Side-chain edits in a minibinder against ribosome-binding factor A

The surface this binder covers on ribosome-binding factor A, from Gammaproteobacteria, is made of a few strands, their adjoining loops and helices from both ends of the chain, and it mixes hydrophobic side chains with polar and charged ones. The binder is a helical protein of 63 residues. None of these designs has been made or assayed; structures and outcomes alike are computed.

Target sequence: MSKEFSRSERISEGIQKALSKLIIDNIRDPRIGMVSINYVEVSKDYAVAKVYVSFIDLLDSEAISSAVDALNGAASYLRKMLSSELALRSTPKLRFLVDKVGKRASQISDLIDQALAADAAVNGGASLKFDNDENKKR

Starting binder sequence: SEFEEQYKRAERLGRIRSKAYEKELKELAKNPELKKEYKELAFRFKNFLRNFKLNIEKMVRDQ

Each design is built on, and compared with, the best one so far, which I call the working design.

Swap Phe48 to Asp, in the binder's second helix, and predicted binding weakens. Neither this design nor the start has a reliable placement on the target, so there are no contacts to compare. Trading an aromatic ring for a small charged group may cost hydrophobic surface, and Phe48 stays.

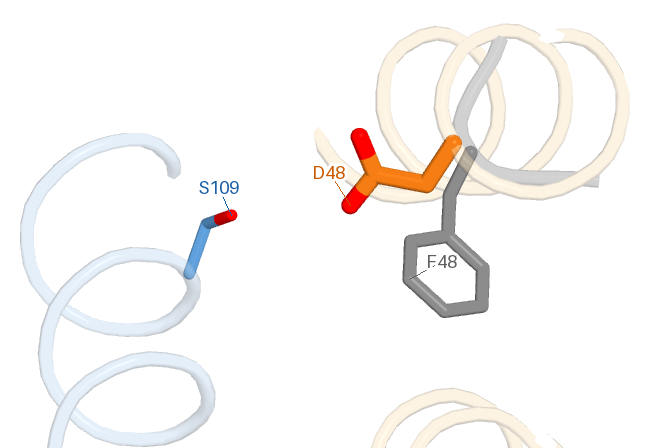
Binder Phe48 to Asp near target Ser109, with the old side chain gray, the new one orange and the target blue. Throughout, dashed lines are the polar contacts of just the one model drawn; only those that persist from model to model count as bonds in the text.

With Arg44 to Lys, also in the second helix, the binder is expected to hold the target more loosely. Its placement is uncertain with either residue. Lysine keeps the positive charge, which suggests that arginine's reach or its flat guanidinium group matters too.

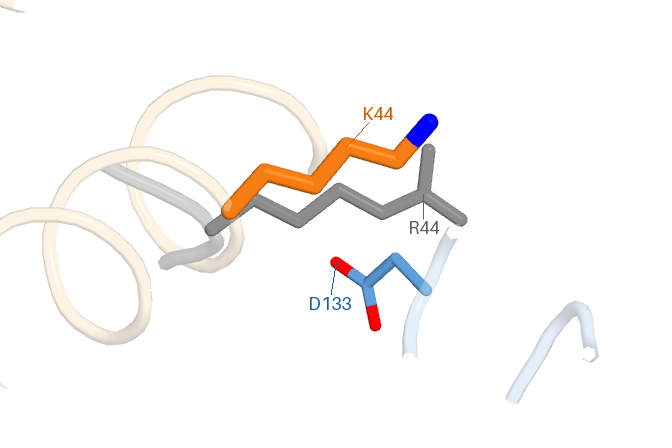
Binder Arg44 to Lys, with target Asp133.

Given Arg44 to Phe, the design is expected to fall short of the start. Again there is no trustworthy pose to explain why, but an aromatic ring appears to be no substitute for arginine either.

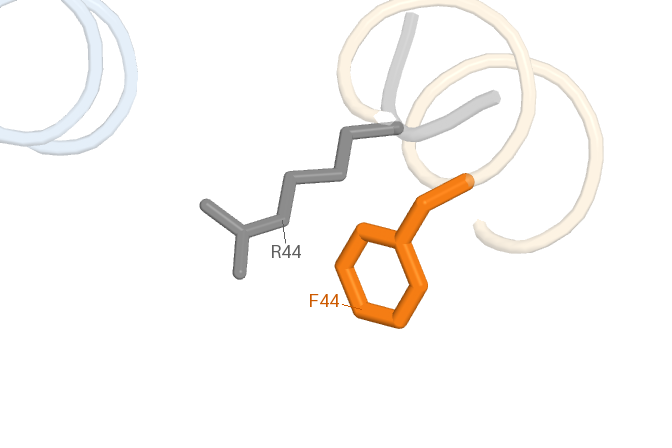
Binder Arg44 to Phe, with no target residue near enough to draw.

Change Ala20 to His and Asn55 to Tyr together, and predicted binding becomes far stronger. The binder now settles into a defined pose. His20, in the first helix, finds no lasting partner. Tyr55, in the second, lies against target Ile24, Met34 and Val35 and hydrogen bonds to the backbone of Gly33 and Val35. Tyrosine suits such a spot, with a ring for the hydrophobic patch and a hydroxyl for the exposed backbone. That makes it the likelier contributor, though the edits are not separated here. Both enter the working design.

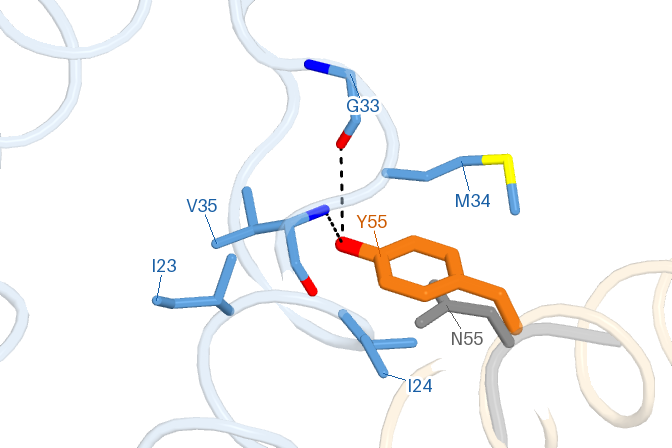
Binder Asn55 to Tyr, with target Ile24, Gly33, Met34 and Val35.

With Lys19 to Val and Arg44 to Ile, modelled binding is much looser. Binder Lys19 has no regular contact, but Arg44 lies across target Asn38, Tyr39 and Val101 and forms a salt bridge with Asp99. The edited binder has no dependable pose. Isoleucine cannot supply that salt bridge, a plausible cause, although valine's low helix propensity could add to the loss.

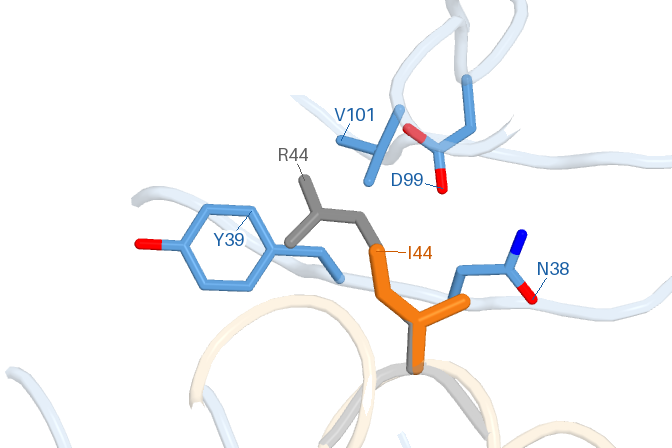
Binder Arg44 to Ile, with target Asn38, Tyr39, Asp99 and Val101.

Given Glu24 to Asp, the binder is expected to trail the working design. Both acids touch target Ala105 from the first helix. Elsewhere, binder Leu41 also reaches Ala105, and binder Arg50 no longer sits close to the like charge of target Lys17. Neither change looks harmful, so the contacts do not explain the drop.

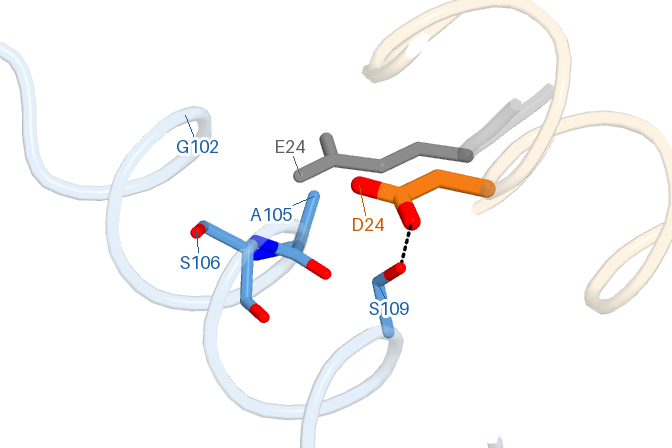
Binder Glu24 to Asp, with target Gly102, Ala105, Ser106 and Ser109.

Put in Leu13 to Asp, Arg17 to Met and Asn51 to Tyr, and the predicted result is a far weaker binder with no settled pose. In the working design, Leu13 rests against target Asp57, Arg17 hydrogen bonds to the target backbone at Phe55, Ile56 and Leu58, and Asn51 hydrogen bonds to target Ser20. Each edit could hurt: aspartate would face another acid, methionine cannot donate those bonds, and tyrosine is much bulkier than asparagine.

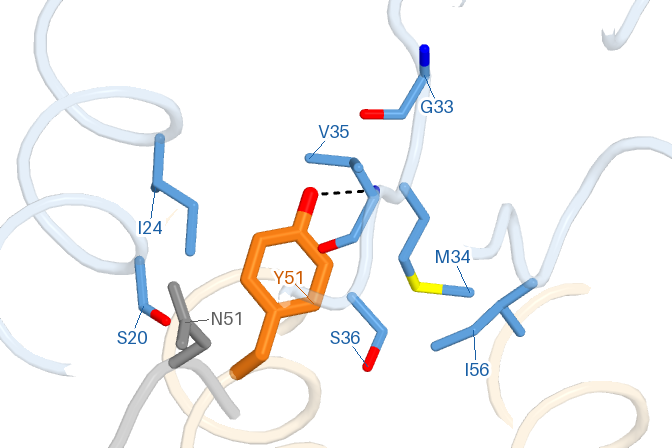
Binder Asn51 to Tyr, with target Ser20, Ile24, Ser36 and Ile56.

For Phe52 to Leu with Tyr55 to Met, the prediction is a much looser hold. Binder Phe52 ordinarily covers target Ile56, while Tyr55 occupies the patch around target Met34; without the two rings, the pose becomes uncertain. Both replacements are hydrophobic, so I suspect that ring shape or the tyrosine hydroxyl is what is missing.

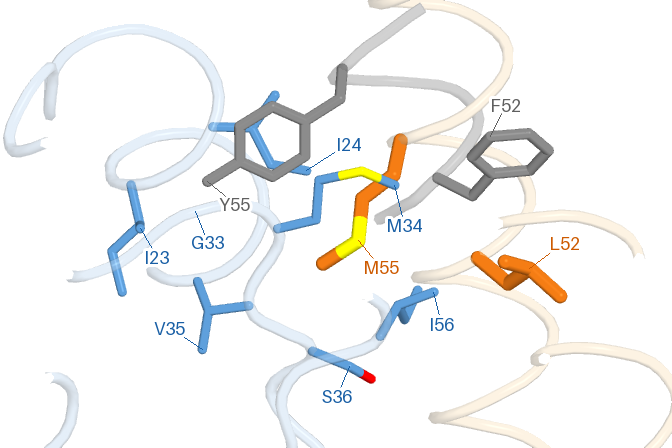
Binder Phe52 to Leu and Tyr55 to Met, with target Ile24, Met34, Val35 and Ile56.

Given Phe43 to Tyr, Asn51 to Phe and Leu54 to Phe, binding is expected to fall far below the working design. Binder Tyr43 keeps the contact with target Tyr39. Phe51 gives up the hydrogen bond to target Ser20 and meets Ile24, Met34, Val35 and Ile56, while Phe54 exchanges target Ile24 for Lys21. The binder shifts, and although its Arg50 gains a salt bridge to target Glu13, its Arg17 loses the backbone hydrogen bonds. The added bulk may lever the first helix off that anchor.

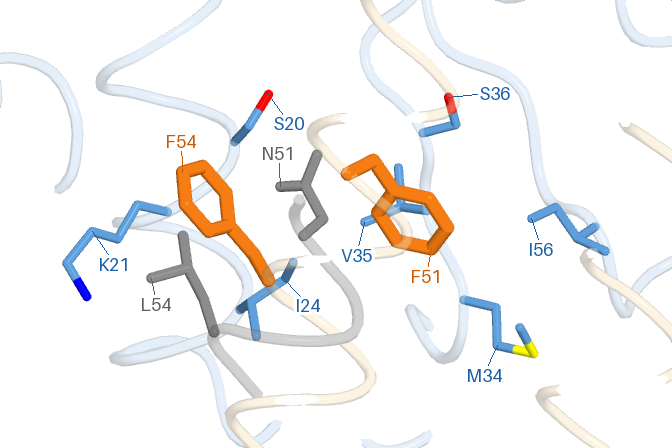
Binder Asn51 to Phe and Leu54 to Phe, with target Ser20, Lys21, Ile24, Met34 and Ile56.

Swap Lys19 to Glu and Tyr21 to Lys, and the binder ends up far weaker in the prediction, with no clear placement. Beforehand, Lys19 has no stable partner and Tyr21 only grazes target Asn38, so direct contacts explain little. The tyrosine might help hold the binder's own helices together.

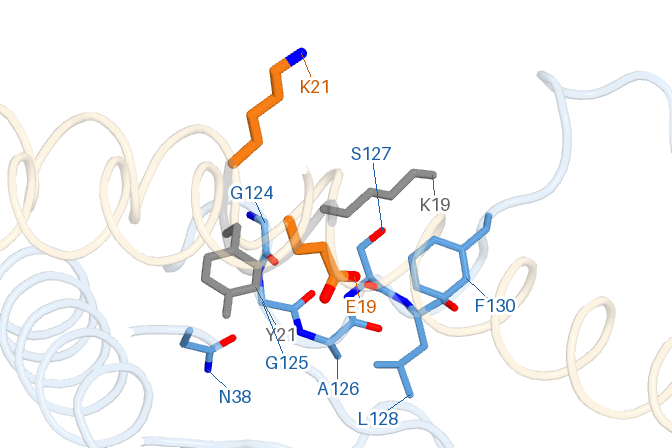
Binder Lys19 to Glu and Tyr21 to Lys, with target Asn38, Leu128 and Phe130.

With Glu24 to His and Leu54 to Phe, computed binding is much looser. The original Glu24 touches target Ala105, and Leu54 fits against target Ser20 and Ile24; the new side chains cannot be placed reliably. Phe54 has now appeared in two large losses, but each time alongside other edits.

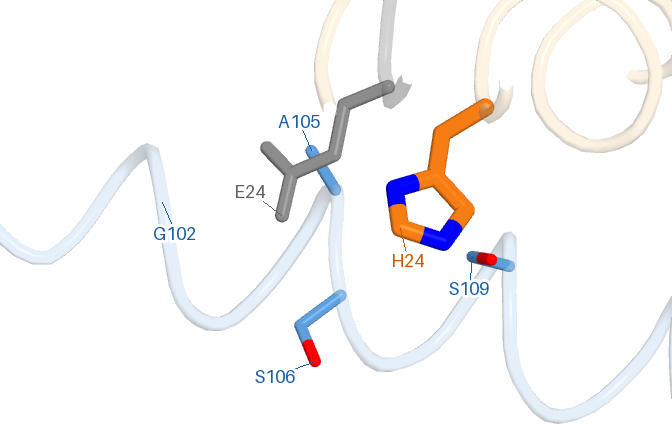
Binder Glu24 to His, with target Gly102, Ala105, Ser106 and Ser109.

Given Arg9 to Pro and Arg44 to Met, the design is expected to lag far behind, and its pose is unresolved. Binder Arg9 only brushes target Asp57, but proline could disrupt the first helix. Methionine keeps a long side chain at position 44 while dropping the charge that pairs with target Asp99. Either could account for the result.

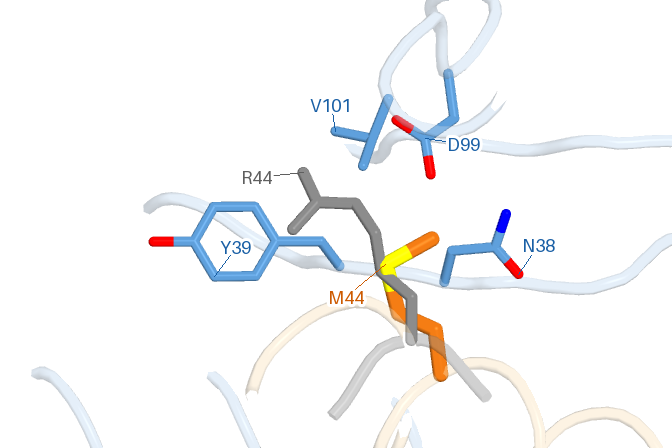
Binder Arg44 to Met, with target Asn38, Tyr39, Asp99 and Val101.

Change just Arg17 to Lys, and predicted binding is far weaker. The arginine lies on target Ile56 and bonds to the backbone of Phe55, Ile56 and Leu58, whereas the lysine design finds no convincing pose. Since charge is conserved, the likely requirement is geometric: a guanidinium can span several backbone carbonyls in a way that lysine's single amine struggles to match.

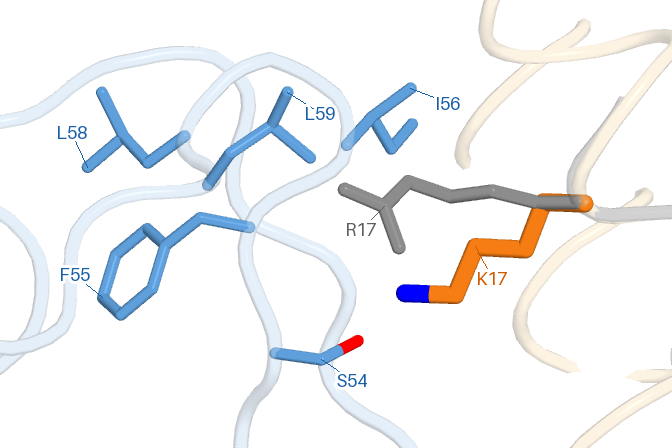
Binder Arg17 to Lys, with target Phe55, Ile56 and Leu58.

With Glu5 to Arg, His20 to Ala and Arg50 to Phe, the binder is predicted to hold the target more tightly. Position 5 stays out of steady contact. Binder Arg50 hydrogen bonds to target Gln16 but sits beside the positive Lys17; Phe50 instead lies against Lys17 and Ser20, presumably relieving the repulsion. The pose shifts, the restored Ala20 meets target Ile108 and Leu111, and binder Glu24 also reaches Ile108. The gain could come from either helix, and all three edits are carried forward.

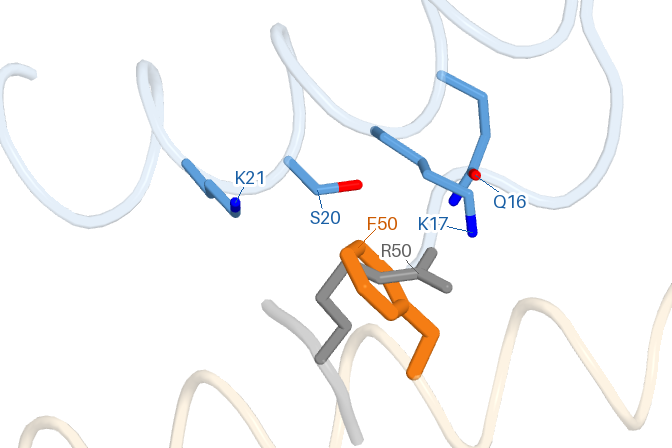
Binder Arg50 to Phe, with target Gln16, Lys17, Ser20 and Lys21.

Given Glu24 to Val, the binder is expected to fall far short of this new working design. The side chain moves from target Ile108 to Ser109 as the whole pose shifts. New contacts appear, including a salt bridge from binder Lys23 to target Asp113, but binder Leu13 leaves target Asp57, Ile16 leaves target Ile112, and Arg17 loses its bond to target Phe55. Like aspartate, valine is shorter than glutamate and less suited to a helix, which may affect how the first helix seats.

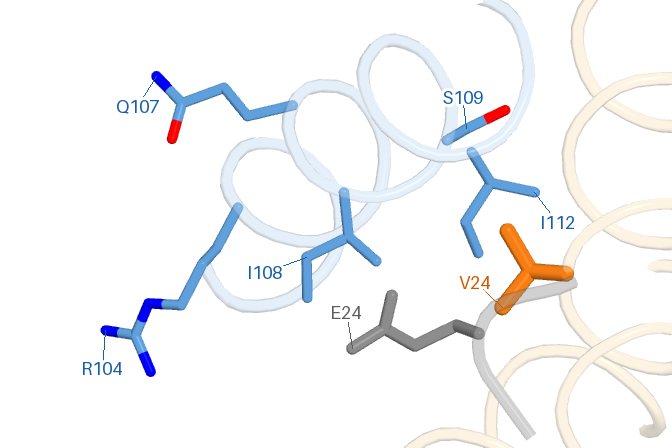
Binder Glu24 to Val, with target Arg104, Ile108, Ser109 and Ile112.

Swap the binder's Ile56 to Met, and predicted binding strengthens. Neither side chain consistently touches the target, so the effect is probably indirect. Binder Glu24 leaves target Ile108 for Gly102 and a hydrogen bond to the Lys103 backbone. Against that, binder Lys23 approaches the like charge of target Arg104, and binder Phe52 loses target Met34. These mixed changes give no clear explanation, but Met56 joins the working design.

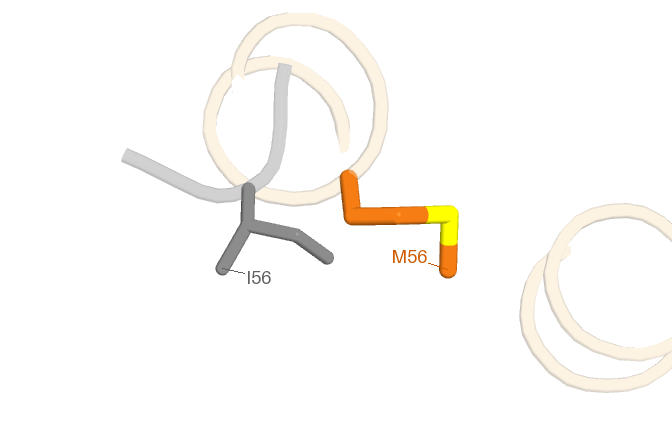
Binder Ile56 to Met, with no target residue near enough to draw.

With Leu13 to Tyr, modelled binding is about the same as for the working design. The ring keeps the contact with target Asp57 and adds target Ile56, while binder Arg12 loses its salt bridge to target Asp119. Gain and loss may cancel, and Leu13 is retained.

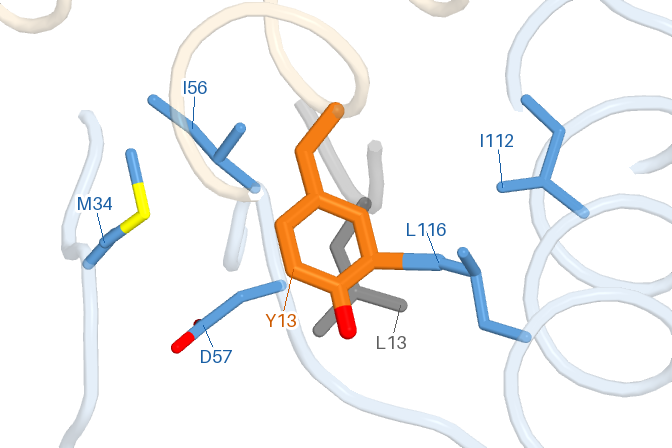
Binder Leu13 to Tyr, with target Met34, Ile56, Asp57, Ile112 and Leu116.

Given Lys8 to Leu and Leu54 to Trp, the design is expected to bind far less well. Position 8 has no steady partner either way. Where Leu54 sits on target Ser20 and Ile24, Trp54 spreads over Lys21, Ile24 and Asp25 and hydrogen bonds to Asp25. Binder Glu24 trades target Gly102 for a salt bridge with Arg104, and binder Arg17 loses its bond to target Leu58. As with phenylalanine here, a large ring may disturb the wider fit, though the edit at position 8 cannot be excluded.

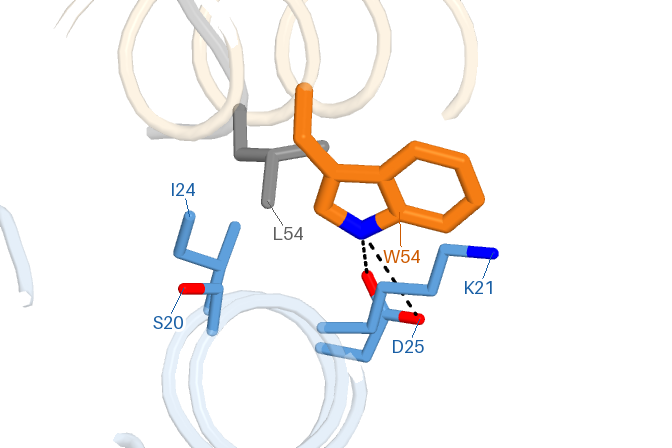
Binder Leu54 to Trp, with target Ser20, Lys21, Ile24 and Asp25.

The best design overall carries Glu5 to Arg, Arg50 to Phe, Asn55 to Tyr and Ile56 to Met, with position 20 back at alanine. It is predicted to bind far better than the start, through a confidently modelled interface.

Final binder sequence: SEFERQYKRAERLGRIRSKAYEKELKELAKNPELKKEYKELAFRFKNFLFNFKLYMEKMVRDQ

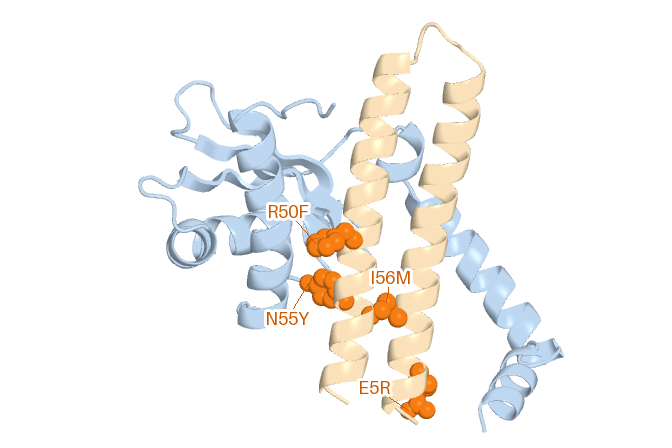
The final complex, with the target pale blue, the binder pale orange and the side chains that differ from the start as orange spheres.

The predictions favor a binder anchored by two arginines and a tyrosine: Arg17 bonding to the target backbone at Phe55, Ile56 and Leu58, Arg44 pairing with target Asp99, and Tyr55 combining packing and hydrogen bonds around target Met34. Along the second helix they favor phenylalanines at 48 and 52 over target Ile56, another at 50 beside target Lys17, a small polar Asn51 at target Ser20 and a modest Leu54 against target Ile24, although most of that evidence comes from combined edits. On the first helix, Ile16 covers target Leu111, Ile112 and Ala115, position 13 accepts leucine or tyrosine, and position 24 does best as glutamate, reaching the target backbone at Lys103 and Arg104. Away from the interface, methionine is preferred to isoleucine at binder position 56.

The same predictions argue against replacing either anchoring arginine, even with lysine, shortening Glu24 or putting an acid at 48. More tentatively, they disfavor aromatic bulk at 51 or 54 and proline in the first helix. Extra local contacts do not appear to pay when they come at the cost of Arg17's hydrogen bonds to the target backbone.